Target, a bacterial thioredoxin-like fold domain-containing protein (residues unprefixed): MDIKILGPGCRRCKTLAKDVEDVVNGLDLDIRIEKVEKMEDILKFNILRTPGLVIDGKLISSGRVPSKSEIKKWIQERTEK

Starting antibody Fv (heavy chain H: and light chain L:, each numbered sequentially): VH: EVQLLESGGGLVQPGGSLRLSCAASGFTVSSYLMSWVRQAPGKGLEWVSAIGSVTGTTYYADSVKGRFTISRDNSKNTLYLQMNSLRAEDTAVYYCAKGNSIFGYWGQGTLVTVSS VL: DIQMTQSPSSLSASVGDRVTITCRASQSISNTLNWYQQKPGKAPKLLIYAVSKLQSGVPSRFSGSGSGTDFTLTISSLQPEDFATYYCQQADDNGRRTFGQGTKVEIK

Modelled complex:
Amino acid sequence: MDIKILGPGCRRCKTLAKDVEDVVNGLDLDIRIEKVEKMEDILKFNILRTPGLVIDGKLISSGRVPSKSEIKKWIQERTEK
Amino acid sequence: EVQLLESGGGLVQPGGSLRLSCAASGFTVSSYLMSWVRQAPGKGLEWVSAIGSVTGTTYYADSVKGRFTISRDNSKNTLYLQMNSLRAEDTAVYYCAKGNSIFGYWGQGTLVTVSS
Amino acid sequence: DIQMTQSPSSLSASVGDRVTITCRASQSISNTLNWYQQKPGKAPKLLIYAVSKLQSGVPSRFSGSGSGTDFTLTISSLQPEDFATYYCQQADDNGRRTFGQGTKVEIK
């Protein structure tokens, strides 16, 4: 599983990065996480507002910081299918 | 293919310092939780330290906290363990390991001997 | 830190024997419990992850079970290549990884 955190380093972007890492660190999965901070790369995902959460190439959330429960649910749903 | 190669082990006196390196290939170190795990001669495995993927948050076993520092250089795709104030009980083979919760990939280890 | 205690610390067994190794956590843990096999001079090798899931390429004679604080690795019919040391390991939500002290399985 590949997770991308889209954002130029804003406060909400940093919060999302920490929340995603906290969730992934507690899971029994081999999950790759990276930050995408260059605006030219962020725009390739057709995102309107940062922060963005991308799981396996699909934009899952945009313009807000999801809860850790939401993040965990989305990750587990994709690993169970 | 995923490969991990530890280096920097050797003989050091008590109170001395040593820096271990783990050169990674086949994956990006900053994208995964990375750990150091050690094994004293004839003893079991002891997790030593980990570094978080995107935040760089560091974690230490109580036995090494304040003396050891985990770090990474993303441009070299390399993990480090700086060991200060070394003690005889730090004598071990030090393994670099890749994974979030499952250690599927391990290096061959590097031996650190702390002796007068 | 969560402490992991294995039992027994060593055992002697014959080929074909059923072997059971237990691992107890100092507090309740989630299903993030793994089992490793290590042969002398080699790095550990993953056998079981998430309590009961077999890693690819691991023979079906290996099985894992348990929940909460008590976990078990079972080898249903011991083979010559299974003489090794076995470790349990947990991964907590704080990024910590704790191993049991190991169980050495020797030929009788």
């Amino acid at each position: 599983m590949d997770i991308k955190i889209l954002g130029p380093g804003c406060r909400r972007c940093k919060t999302l990065a920490k929340d995603v890492e906290d969730v992934v660190n507690g899971l029994d999965l081999d999950i790759r996480i990276e930050k995408v901070e260059k605006m030219e790369d962020i725009l390739k995902f057709n995102i309107l507002r940062t922060p963005g959460l991308v799981i396996d190439g699909k934009l899952i959330s945009s313009g807000r910081v999801p809860s850790k429960s939401e993040i965990k649910k989305w990750i587990q749903e994709r690993t169970e299918k | 293919e995923v490969q991990l190669l530890e280096s920097g082990g050797g003989l050091v006196q008590p109170g001395g310092s040593l820096r271990l390196s783990c050169a990674a290939s086949g994956f990006t170190v900053s994208s995964y939780l990375m750990s150091w795990v050690r094994q004293a001669p004839g003893k079991g495995l002891e997790w030593v330290s980990a570094i978080g993927s995107v935040t760089g948050t560091t974690y230490y076993a109580d036995s090494v906290k304040g003396r050891f520092t985990i770090s990474r250089d993303n441009s070299k795709n390399t993990l480090y363990l700086q060991m200060n104030s070394l003690r005889a009980e730090d004598t071990a083979v030090y393994y670099c390991a890749k994974g979030n919760s499952i250690f599927g990939y391990w290096g061959q280890g590097t031996l650190v001997t702390v002796s007068s | 830190d969560i402490q992991m205690t294995q039992s027994p610390s060593s055992l002697s067994a014959s080929v074909g024997d059923r072997v059971t190794i237990t691992c107890r956590a100092s507090q309740s843990i989630s299903n993030t419990l793994n089992w490793y096999q290590q042969k002398p001079g080699k790095a550990p090798k993953l056998l079981i992850y998430a309590v009961s899931k077999l890693q690819s390429g691991v023979p079906s004679r290996f099985s894992g079970s348990g929940s909460g604080t008590d976990f078990t690795l079972t080898i249903s019919s011991l083979q010559p290549e299974d003489f090794a040391t076995y470790y349990c390991q947990q991964a907590d939500d704080n990024g910590r990884r704790t191993f049991g002290q190991g169980t050495k399985v020797e030929i009788k």

Every structure and effect on binding here is a computed prediction, plausible but not measured.

## Variant 1: H:Thr55→Asp

Predicted binding under H:Thr55→Asp was severely impaired. In CDR-H2, the threonine had rested against Lys18 and Glu21 of a target helix and hydrogen-bonded to Glu21. The aspartate variant could not be placed reliably on the target. A likely reason was that a hydroxyl able to donate to Glu21 had become a carboxylate that would repel it. The starting design remained the baseline.

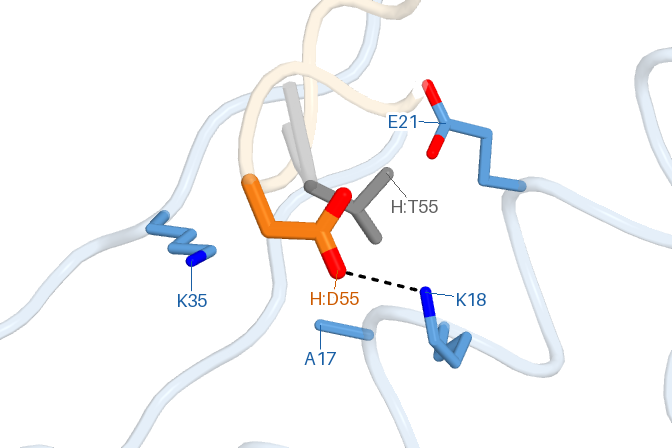
H:Thr55→Asp near Ala17, Lys18, Glu21 and Lys35, with the old side chain in gray, the new one in orange and target residues in blue. Here and below, any dashes link polar atoms that lie close in one sampled model; only those that persist from model to model count as bonds in the text.

## Variant 2: H:Asn100→Val

Compared with the baseline, H:Asn100→Val produced much looser modelled binding and was dropped. This CDR-H3 asparagine had only grazed Asn25, and no dependable complex emerged with valine. So faint a contact did not explain the loss, though a β-branched residue may have disturbed the loop's shape.

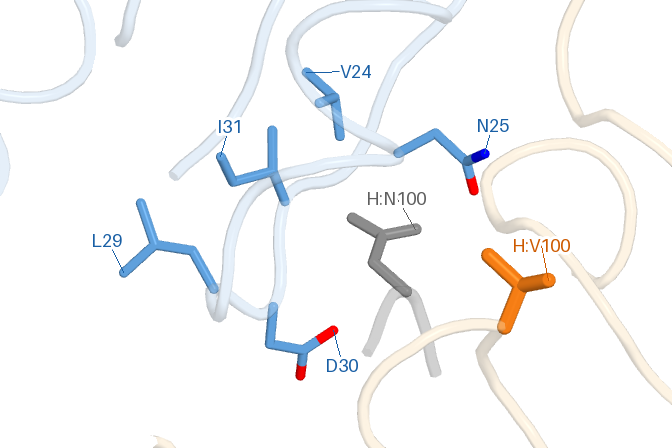
H:Asn100→Val laid onto the earlier design's pose, near Val24, Asn25, Leu29, Asp30 and Ile31.

## Variant 3: H:Ser101→Val

Next came H:Ser101→Val, which left predicted binding about the same. The CDR-H3 serine had no consistent partner, whereas valine lay against Asn25, Leu27 and Asp28, where the target helix gives way to a loop. H:Asn100 gained a hydrogen bond to Asn25, L:Arg97 gained one to that residue's backbone, and L:Ala50 met Asp28. The added contacts brought no net benefit, and serine stayed.

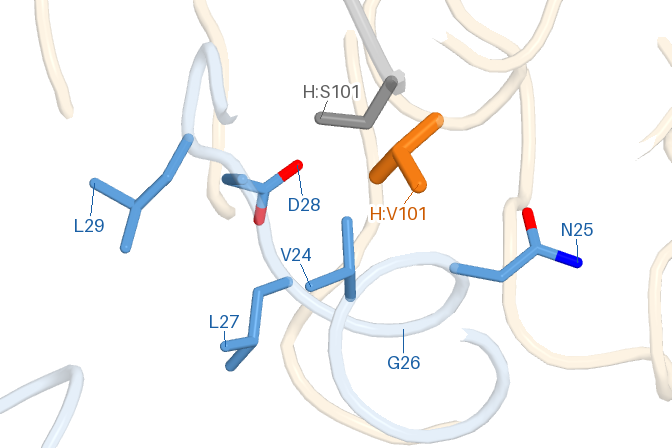
H:Ser101→Val beside the target stretch from Val24 to Leu29.

## Variant 4: H:Gly52→Ala

For H:Gly52→Ala, computed binding worsened. The glycine sat in CDR-H2 at the edge of contact with Glu21, and with alanine the binder's position became uncertain. Even a methyl group may have crowded the loop or restricted the backbone shape that presented it to Glu21. Glycine was retained.

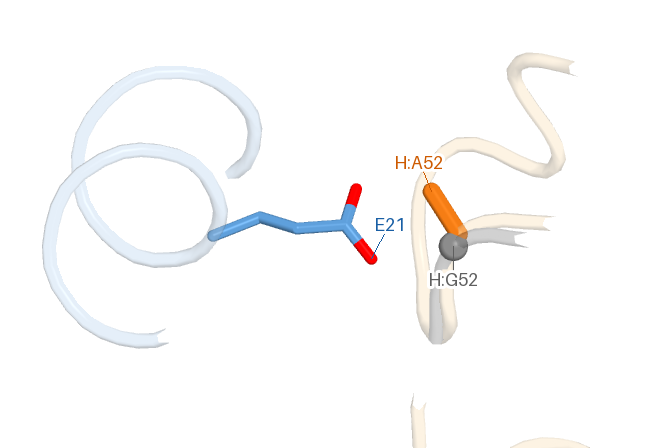
H:Gly52→Ala next to Glu21.

## Variant 5: H:Val54→Tyr, L:Tyr49→Ile, L:Arg97→Leu

Binding under H:Val54→Tyr, L:Tyr49→Ile and L:Arg97→Leu together was predicted to be badly impaired. H:Val54 had nestled between Ala17 of the helix and Ile33, Glu34 and Lys35 of a strand, its backbone hydrogen-bonding to Glu21 and Lys35. Framework residue L:Tyr49 had only brushed Asp28, as L:Arg97 in CDR-L3 had Asn25.

The variant gave no trustworthy arrangement and was discarded. Tyrosine may have been too large for the valine's niche, but no edit was tested alone.

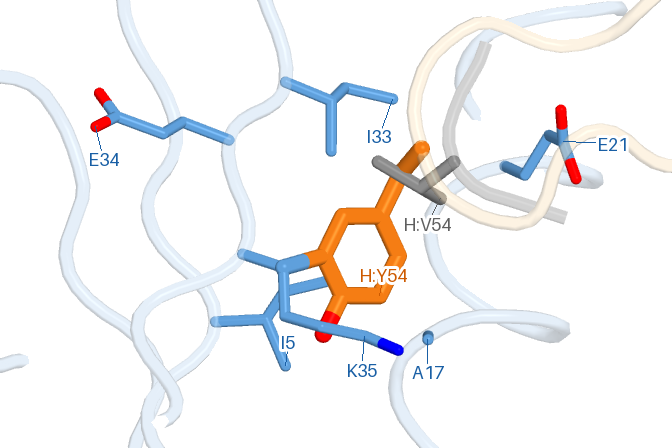
H:Val54→Tyr among Ile5, Ala17, Glu21, Ile33, Glu34 and Lys35.

## Variant 6: H:Ser31→Val

Set against the baseline, H:Ser31→Val gave looser predicted binding. This CDR-H1 serine had lain against Arg32 and made a backbone-to-backbone hydrogen bond with Ile33 of the target strand. With valine, the complex was no longer well defined. Such close backbone pairing probably favored a small polar side chain, and serine was kept.

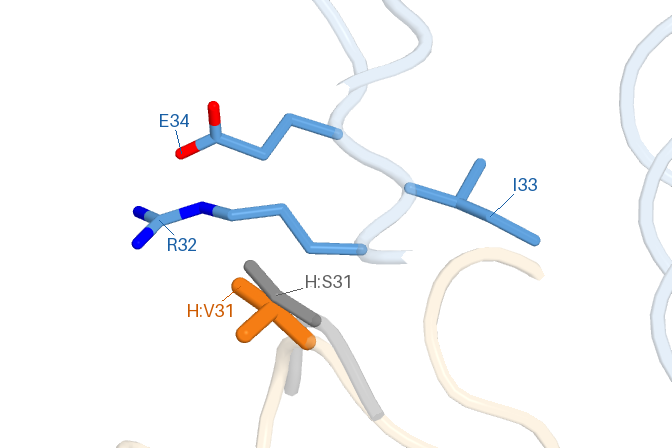
H:Ser31→Val alongside Arg32, Ile33 and Glu34.

## Variant 7: H:Ile102→Thr

The next edit was H:Ile102→Thr, and it helped modelled binding. The CDR-H3 isoleucine had made no lasting contact, but threonine hydrogen-bonded to the backbone of Asp28. H:Ser101 also bonded to that backbone, while H:Tyr32 reached Asp30 and H:Asn100 reached Val24. Threonine kept the β-branch and added a hydroxyl, which seemed to suit the exposed backbone of this acidic loop. This variant became the baseline.

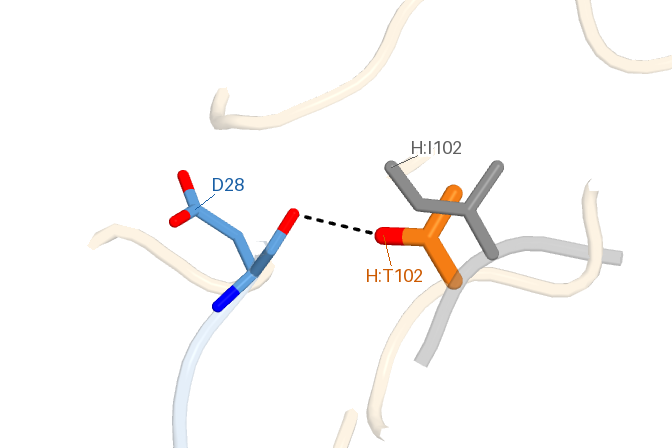
H:Ile102→Thr next to Asp28.

## Variant 8: H:Gly99→Leu

With H:Gly99→Leu, predicted binding improved. The CDR-H3 glycine had skimmed Asp30 and the leucine only skimmed Asp28, so direct contact explained little.

The larger changes were elsewhere. H:Ser101 gained a backbone-to-backbone hydrogen bond with Asp28, and H:Thr28 bonded to Arg32. H:Asn100 left Val24 and the Ile31 backbone for Asp30, and H:Leu33 drew away from Asn25. Replacing a flexible glycine may have settled CDR-H3 into a better register along the target loop. The edit joined the baseline.

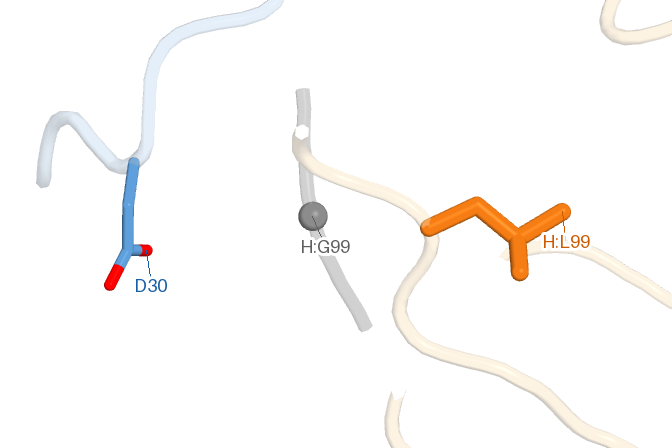
H:Gly99→Leu near Asp30.

## Variant 9: H:Ser31→Asn

Computed binding under H:Ser31→Asn was impaired. Asparagine preserved the serine's contact with Arg32 and its hydrogen bonds to the Ile33 backbone, and added a hydrogen bond to Arg32. However, H:Thr28 lost its own bond to Arg32, and H:Tyr32 lost touch with Asp30. The larger side chain appeared to gain its contact at its neighbors' expense, and it was not adopted.

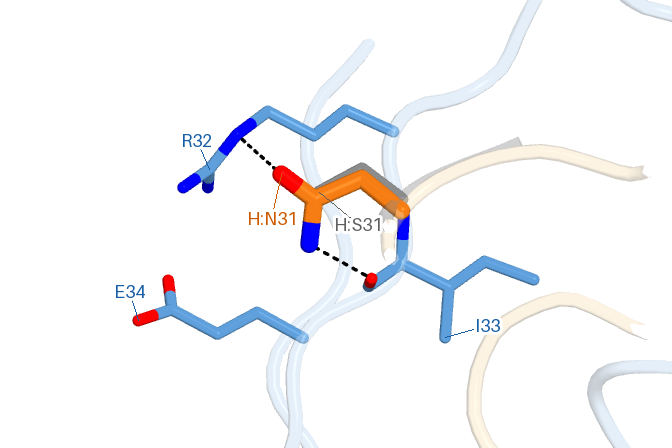
H:Ser31→Asn alongside Arg32, Ile33 and Glu34.

## Variant 10: H:Ser101→Gln

Relative to the baseline, H:Ser101→Gln produced roughly equivalent predicted binding. Glutamine kept the backbone pairing with Asp28 and lay against both Asp28 and Leu29, but gave up the serine's other hydrogen bonds to Asp28. Contacts of H:Phe103 with Asp30 and L:Thr32 with Asp28 also disappeared. Gains and losses apparently balanced, and the baseline did not change.

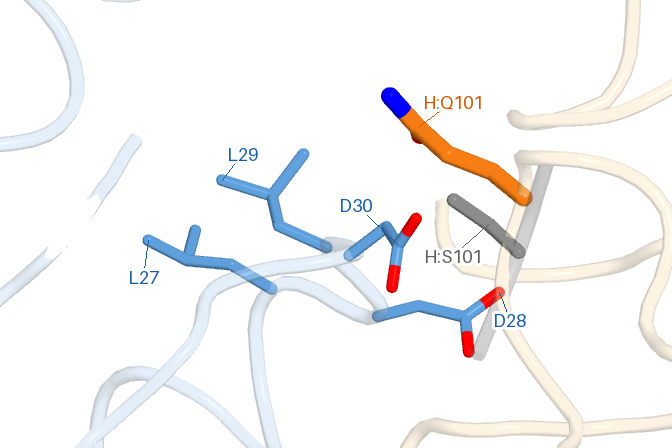
H:Ser101→Gln beside Leu27, Asp28, Leu29 and Asp30.

## Variant 11: H:Ser31→Asn, L:Ala91→Lys, L:Gly95→Asn

This variant combined H:Ser31→Asn, L:Ala91→Lys and L:Gly95→Asn, which together hurt predicted binding. H:Asn31 again bonded to Arg32 while H:Thr28 let go of it. In CDR-L3, L:Ala91 had rested on Asp28; the lysine also reached Gly26 and hydrogen-bonded to the Asn25 backbone. L:Asn95 made fuller contact with Asn25 than glycine had.

Asp28, meanwhile, lost hydrogen bonds from L:Asn34 and the H:Ser101 backbone. Since the heavy-chain edit was unfavorable alone, the light-chain edits could not be judged from this result. None was kept.

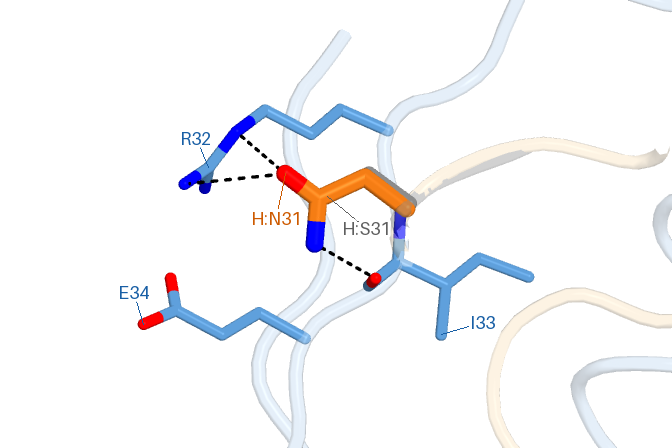
H:Ser31→Asn, one of this variant's edits, near Arg32, Ile33 and Glu34.

## Variant 12: L:Ala91→Lys

When L:Ala91→Lys was made alone, modelled binding worsened. Where alanine had simply touched Asp28, lysine formed a salt bridge with it, contacted Gly26 and bonded to the Leu27 backbone.

H:Ser101, however, lost its backbone hydrogen bonds to Asp28, and H:Asn100 moved from Asp30 toward Val24 and Asn25, where H:Leu33 also regained contact. This largely reversed the rearrangement seen in variant 8. The long side chain had probably displaced CDR-H3, costing more than the charge pairing returned. Alanine stayed.

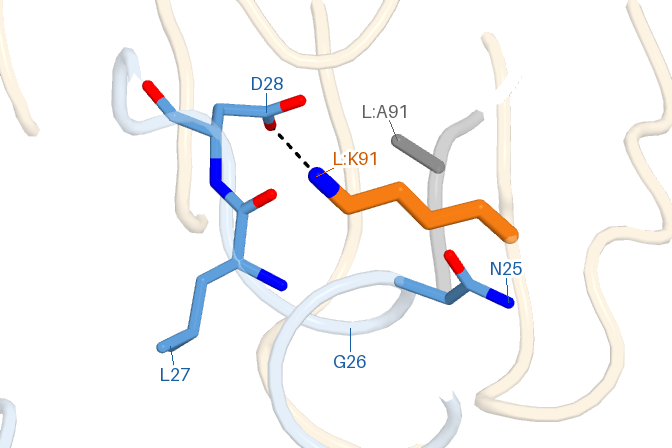
L:Ala91→Lys facing Asn25, Gly26, Leu27 and Asp28.

## Variant 13: H:Ser31→Asn, H:Val54→Ile, L:Thr32→Ile

Predicted binding under H:Ser31→Asn, H:Val54→Ile and L:Thr32→Ile was heavily impaired. H:Asn31 behaved as before. H:Ile54 still lay between Ala17 and the strand, but lacked the valine's contact with Glu21 and its backbone hydrogen bonds to Glu21 and Lys35. In CDR-L1, L:Ile32 added Gly26 to the threonine's contacts with Leu27 and Asp28. H:Thr28 lost Arg32, and both H:Tyr32 and H:Asn100 lost Asp30.

The drop exceeded that for H:Ser31→Asn alone, suggesting a further cost from one or both isoleucines. The set was rejected.

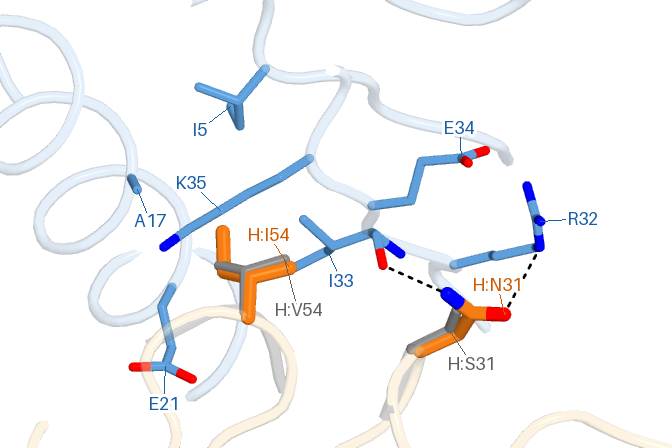
H:Val54→Ile and H:Ser31→Asn with Ile5, Ala17, Glu21 and Arg32 through Lys35.

## Variant 14: H:Ser53→Lys, H:Phe103→Glu, L:Asn34→Tyr

Compared with the baseline, H:Ser53→Lys, H:Phe103→Glu and L:Asn34→Tyr produced far looser computed binding. H:Ser53 in CDR-H2 had hydrogen-bonded to Glu21 through both backbone and side chain, H:Phe103 in CDR-H3 had leaned on Asp30, and L:Asn34 in CDR-L1 had bonded to Asp28.

No credible binding geometry remained, and the edits were dropped. Glutamate may have repelled Asp30, and lysine or tyrosine may have been too bulky, but their effects could not be separated.

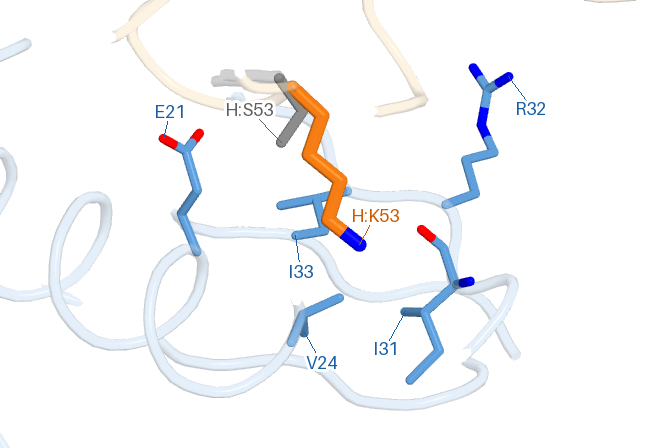
H:Ser53→Lys laid onto the earlier design's pose, near Glu21, Val24, Ile31, Arg32 and Ile33.

## Variant 15: H:Ser30→Thr, H:Ser53→Ala, H:Ser101→Gln

Next were H:Ser30→Thr, H:Ser53→Ala and H:Ser101→Gln, which together helped predicted binding. H:Thr30 in CDR-H1 only grazed Ile33, as serine had. H:Ala53 gave up the side-chain hydrogen bond to Glu21, kept the backbone one and gained contact with Ile33. H:Gln101 again paired with the Asp28 backbone and reached Leu29.

Glutamine alone had been neutral, so the gain probably involved the other edits. A methyl group against hydrophobic Ile33 was a plausible contributor, though it was not isolated. All three edits entered the baseline.

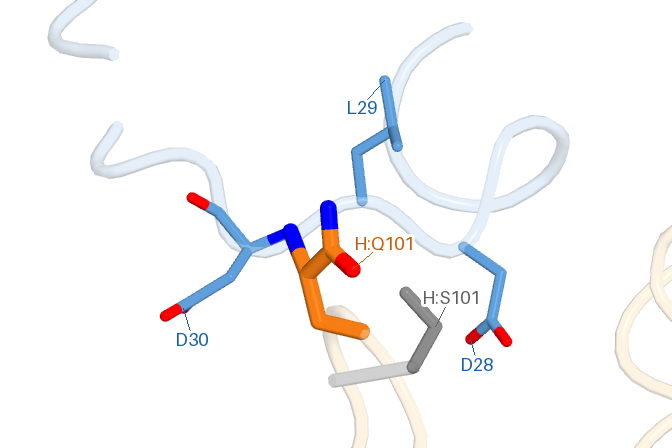
H:Ser101→Gln, one of this variant's edits, beside Asp28, Leu29 and Asp30.

## Variant 16: H:Leu33→Val

For H:Leu33→Val, predicted binding worsened sharply. The CDR-H1 leucine had been only marginally in contact with Asn25, and valine sat more firmly against it. H:Tyr59 gained a hydrogen bond to Asp22, and the L:Gly95 backbone gained one to Asn25.

Yet H:Ser31 lost its side-chain bond to the Ile33 backbone, H:Tyr32 left Asp30, and H:Val54 left Ala17. The shorter residue may have let the binder tip toward the end of the helix and away from its anchors. Leucine was retained.

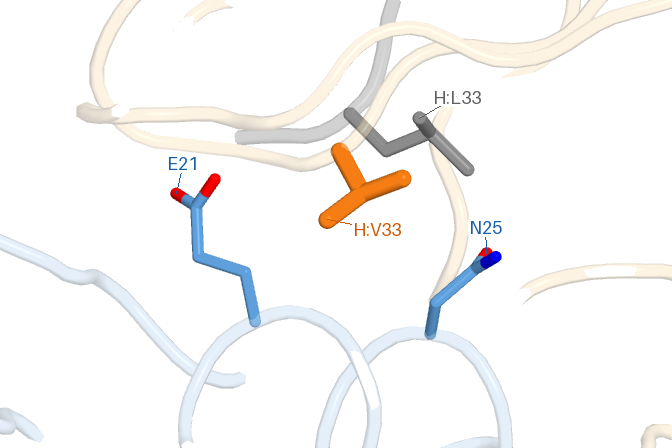
H:Leu33→Val near Glu21 and Asn25.

## Variant 17: H:Gln101→Trp

Modelled binding under H:Gln101→Trp was greatly impaired. Tryptophan lay against Asp30, abandoning the glutamine's backbone pairing with Asp28 and its contact with Leu29. H:Asn100 now touched Asp28 and L:Thr32 bonded to the Gly26 backbone, but H:Tyr32 lost Asp30, H:Ala53 lost Ile33 and H:Val54 lost Ala17. This position had tolerated serine, valine and glutamine, so the large, rigid ring was the likely problem. Glutamine stayed.

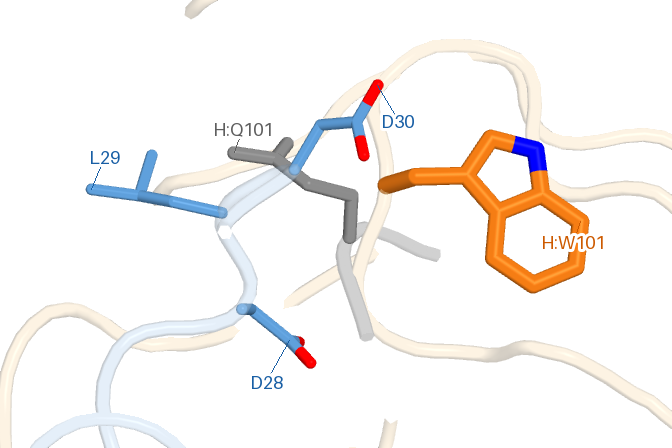
H:Gln101→Trp beside Asp28, Leu29 and Asp30.

## Variant 18: H:Ser31→Leu

Against the baseline, H:Ser31→Leu produced much looser predicted binding and was not kept. Leucine maintained the backbone pairing with Ile33 and touched Glu34 as well as Arg32, but could not replace the hydroxyl's bond to the Ile33 backbone. H:Tyr59 gained a hydrogen bond to Asn25, while H:Tyr32 lost Asp30 and H:Val54 lost both Ala17 and its backbone bond to Glu21. As with valine and asparagine, extra bulk at this position seemed to unsettle the surrounding interface.

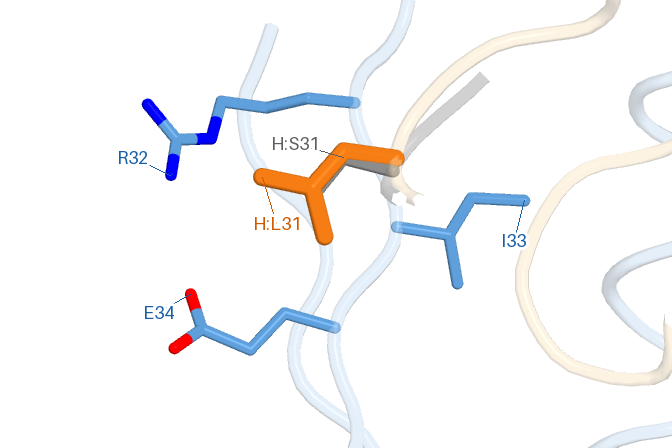
H:Ser31→Leu alongside Arg32, Ile33 and Glu34.

## The resulting design

The best design was variant 15, carrying H:Ser30→Thr, H:Ser53→Ala, H:Gly99→Leu, H:Ser101→Gln and H:Ile102→Thr. Its interface was modelled with confidence, and it was predicted to bind far better than the starting design.

Final sequence: VH: EVQLLESGGGLVQPGGSLRLSCAASGFTVTSYLMSWVRQAPGKGLEWVSAIGAVTGTTYYADSVKGRFTISRDNSKNTLYLQMNSLRAEDTAVYYCAKLNQTFGYWGQGTLVTVSS VL: DIQMTQSPSSLSASVGDRVTITCRASQSISNTLNWYQQKPGKAPKLLIYAVSKLQSGVPSRFSGSGSGTDFTLTISSLQPEDFATYYCQQADDNGRRTFGQGTKVEIK

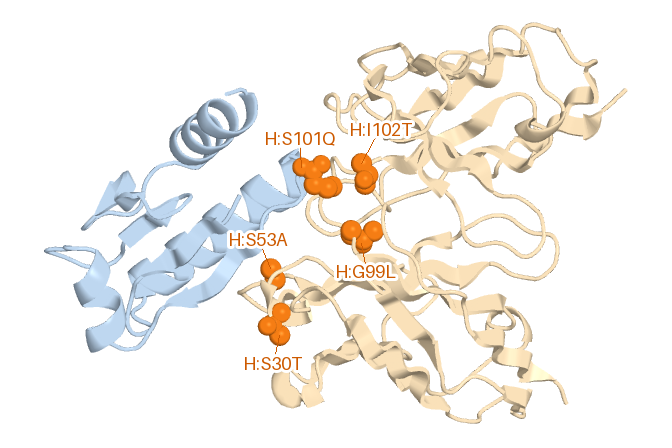
The whole final complex, with the target in pale blue, the binder in pale orange and side chains that differ from the start as orange spheres.

## What the target wanted

Along the Arg32–Lys35 strand and the adjoining helix, the predictions favored compact side chains that let the binder's backbone come close. Serine at H:31 paired with Ile33 and outperformed every replacement tried, while H:Tyr32 spanned Asp30 to Arg32. CDR-H2 did best with H:Gly52, a small H:Ala53 against Ile33, H:Val54 between helix and strand, and the H:Thr55 hydroxyl on Glu21, which also accepted the loop's backbone hydrogen bonds.

At the acidic Asp28–Asp30 loop, the predictions favored hydrogen-bond donors and positive charges that fitted without moving CDR-H3. H:Gln101 paired with the Asp28 backbone, and H:Asn100 lay along Leu29 and Asp30. H:Lys98 formed a salt bridge with Asp30 and L:Arg97 with Asp28, which was further held by L:Asn34 and flanked by the small L:Thr32 and L:Ala91. L:Asn94 bonded to Asp22 and Asn25 on the helix. Leucine at H:33 and H:99 and threonine at H:102 were preferred despite little direct contact in the final model, perhaps because they shaped the loops.

The predictions disfavored an acid facing Glu21, added bulk at H:31, H:52 or L:91, valine at H:33 or H:100, and tryptophan at H:101. A new contact, even a salt bridge, was not expected to help when it came at the cost of the established hold on Glu21, Ile33 or the Asp28–Asp30 loop.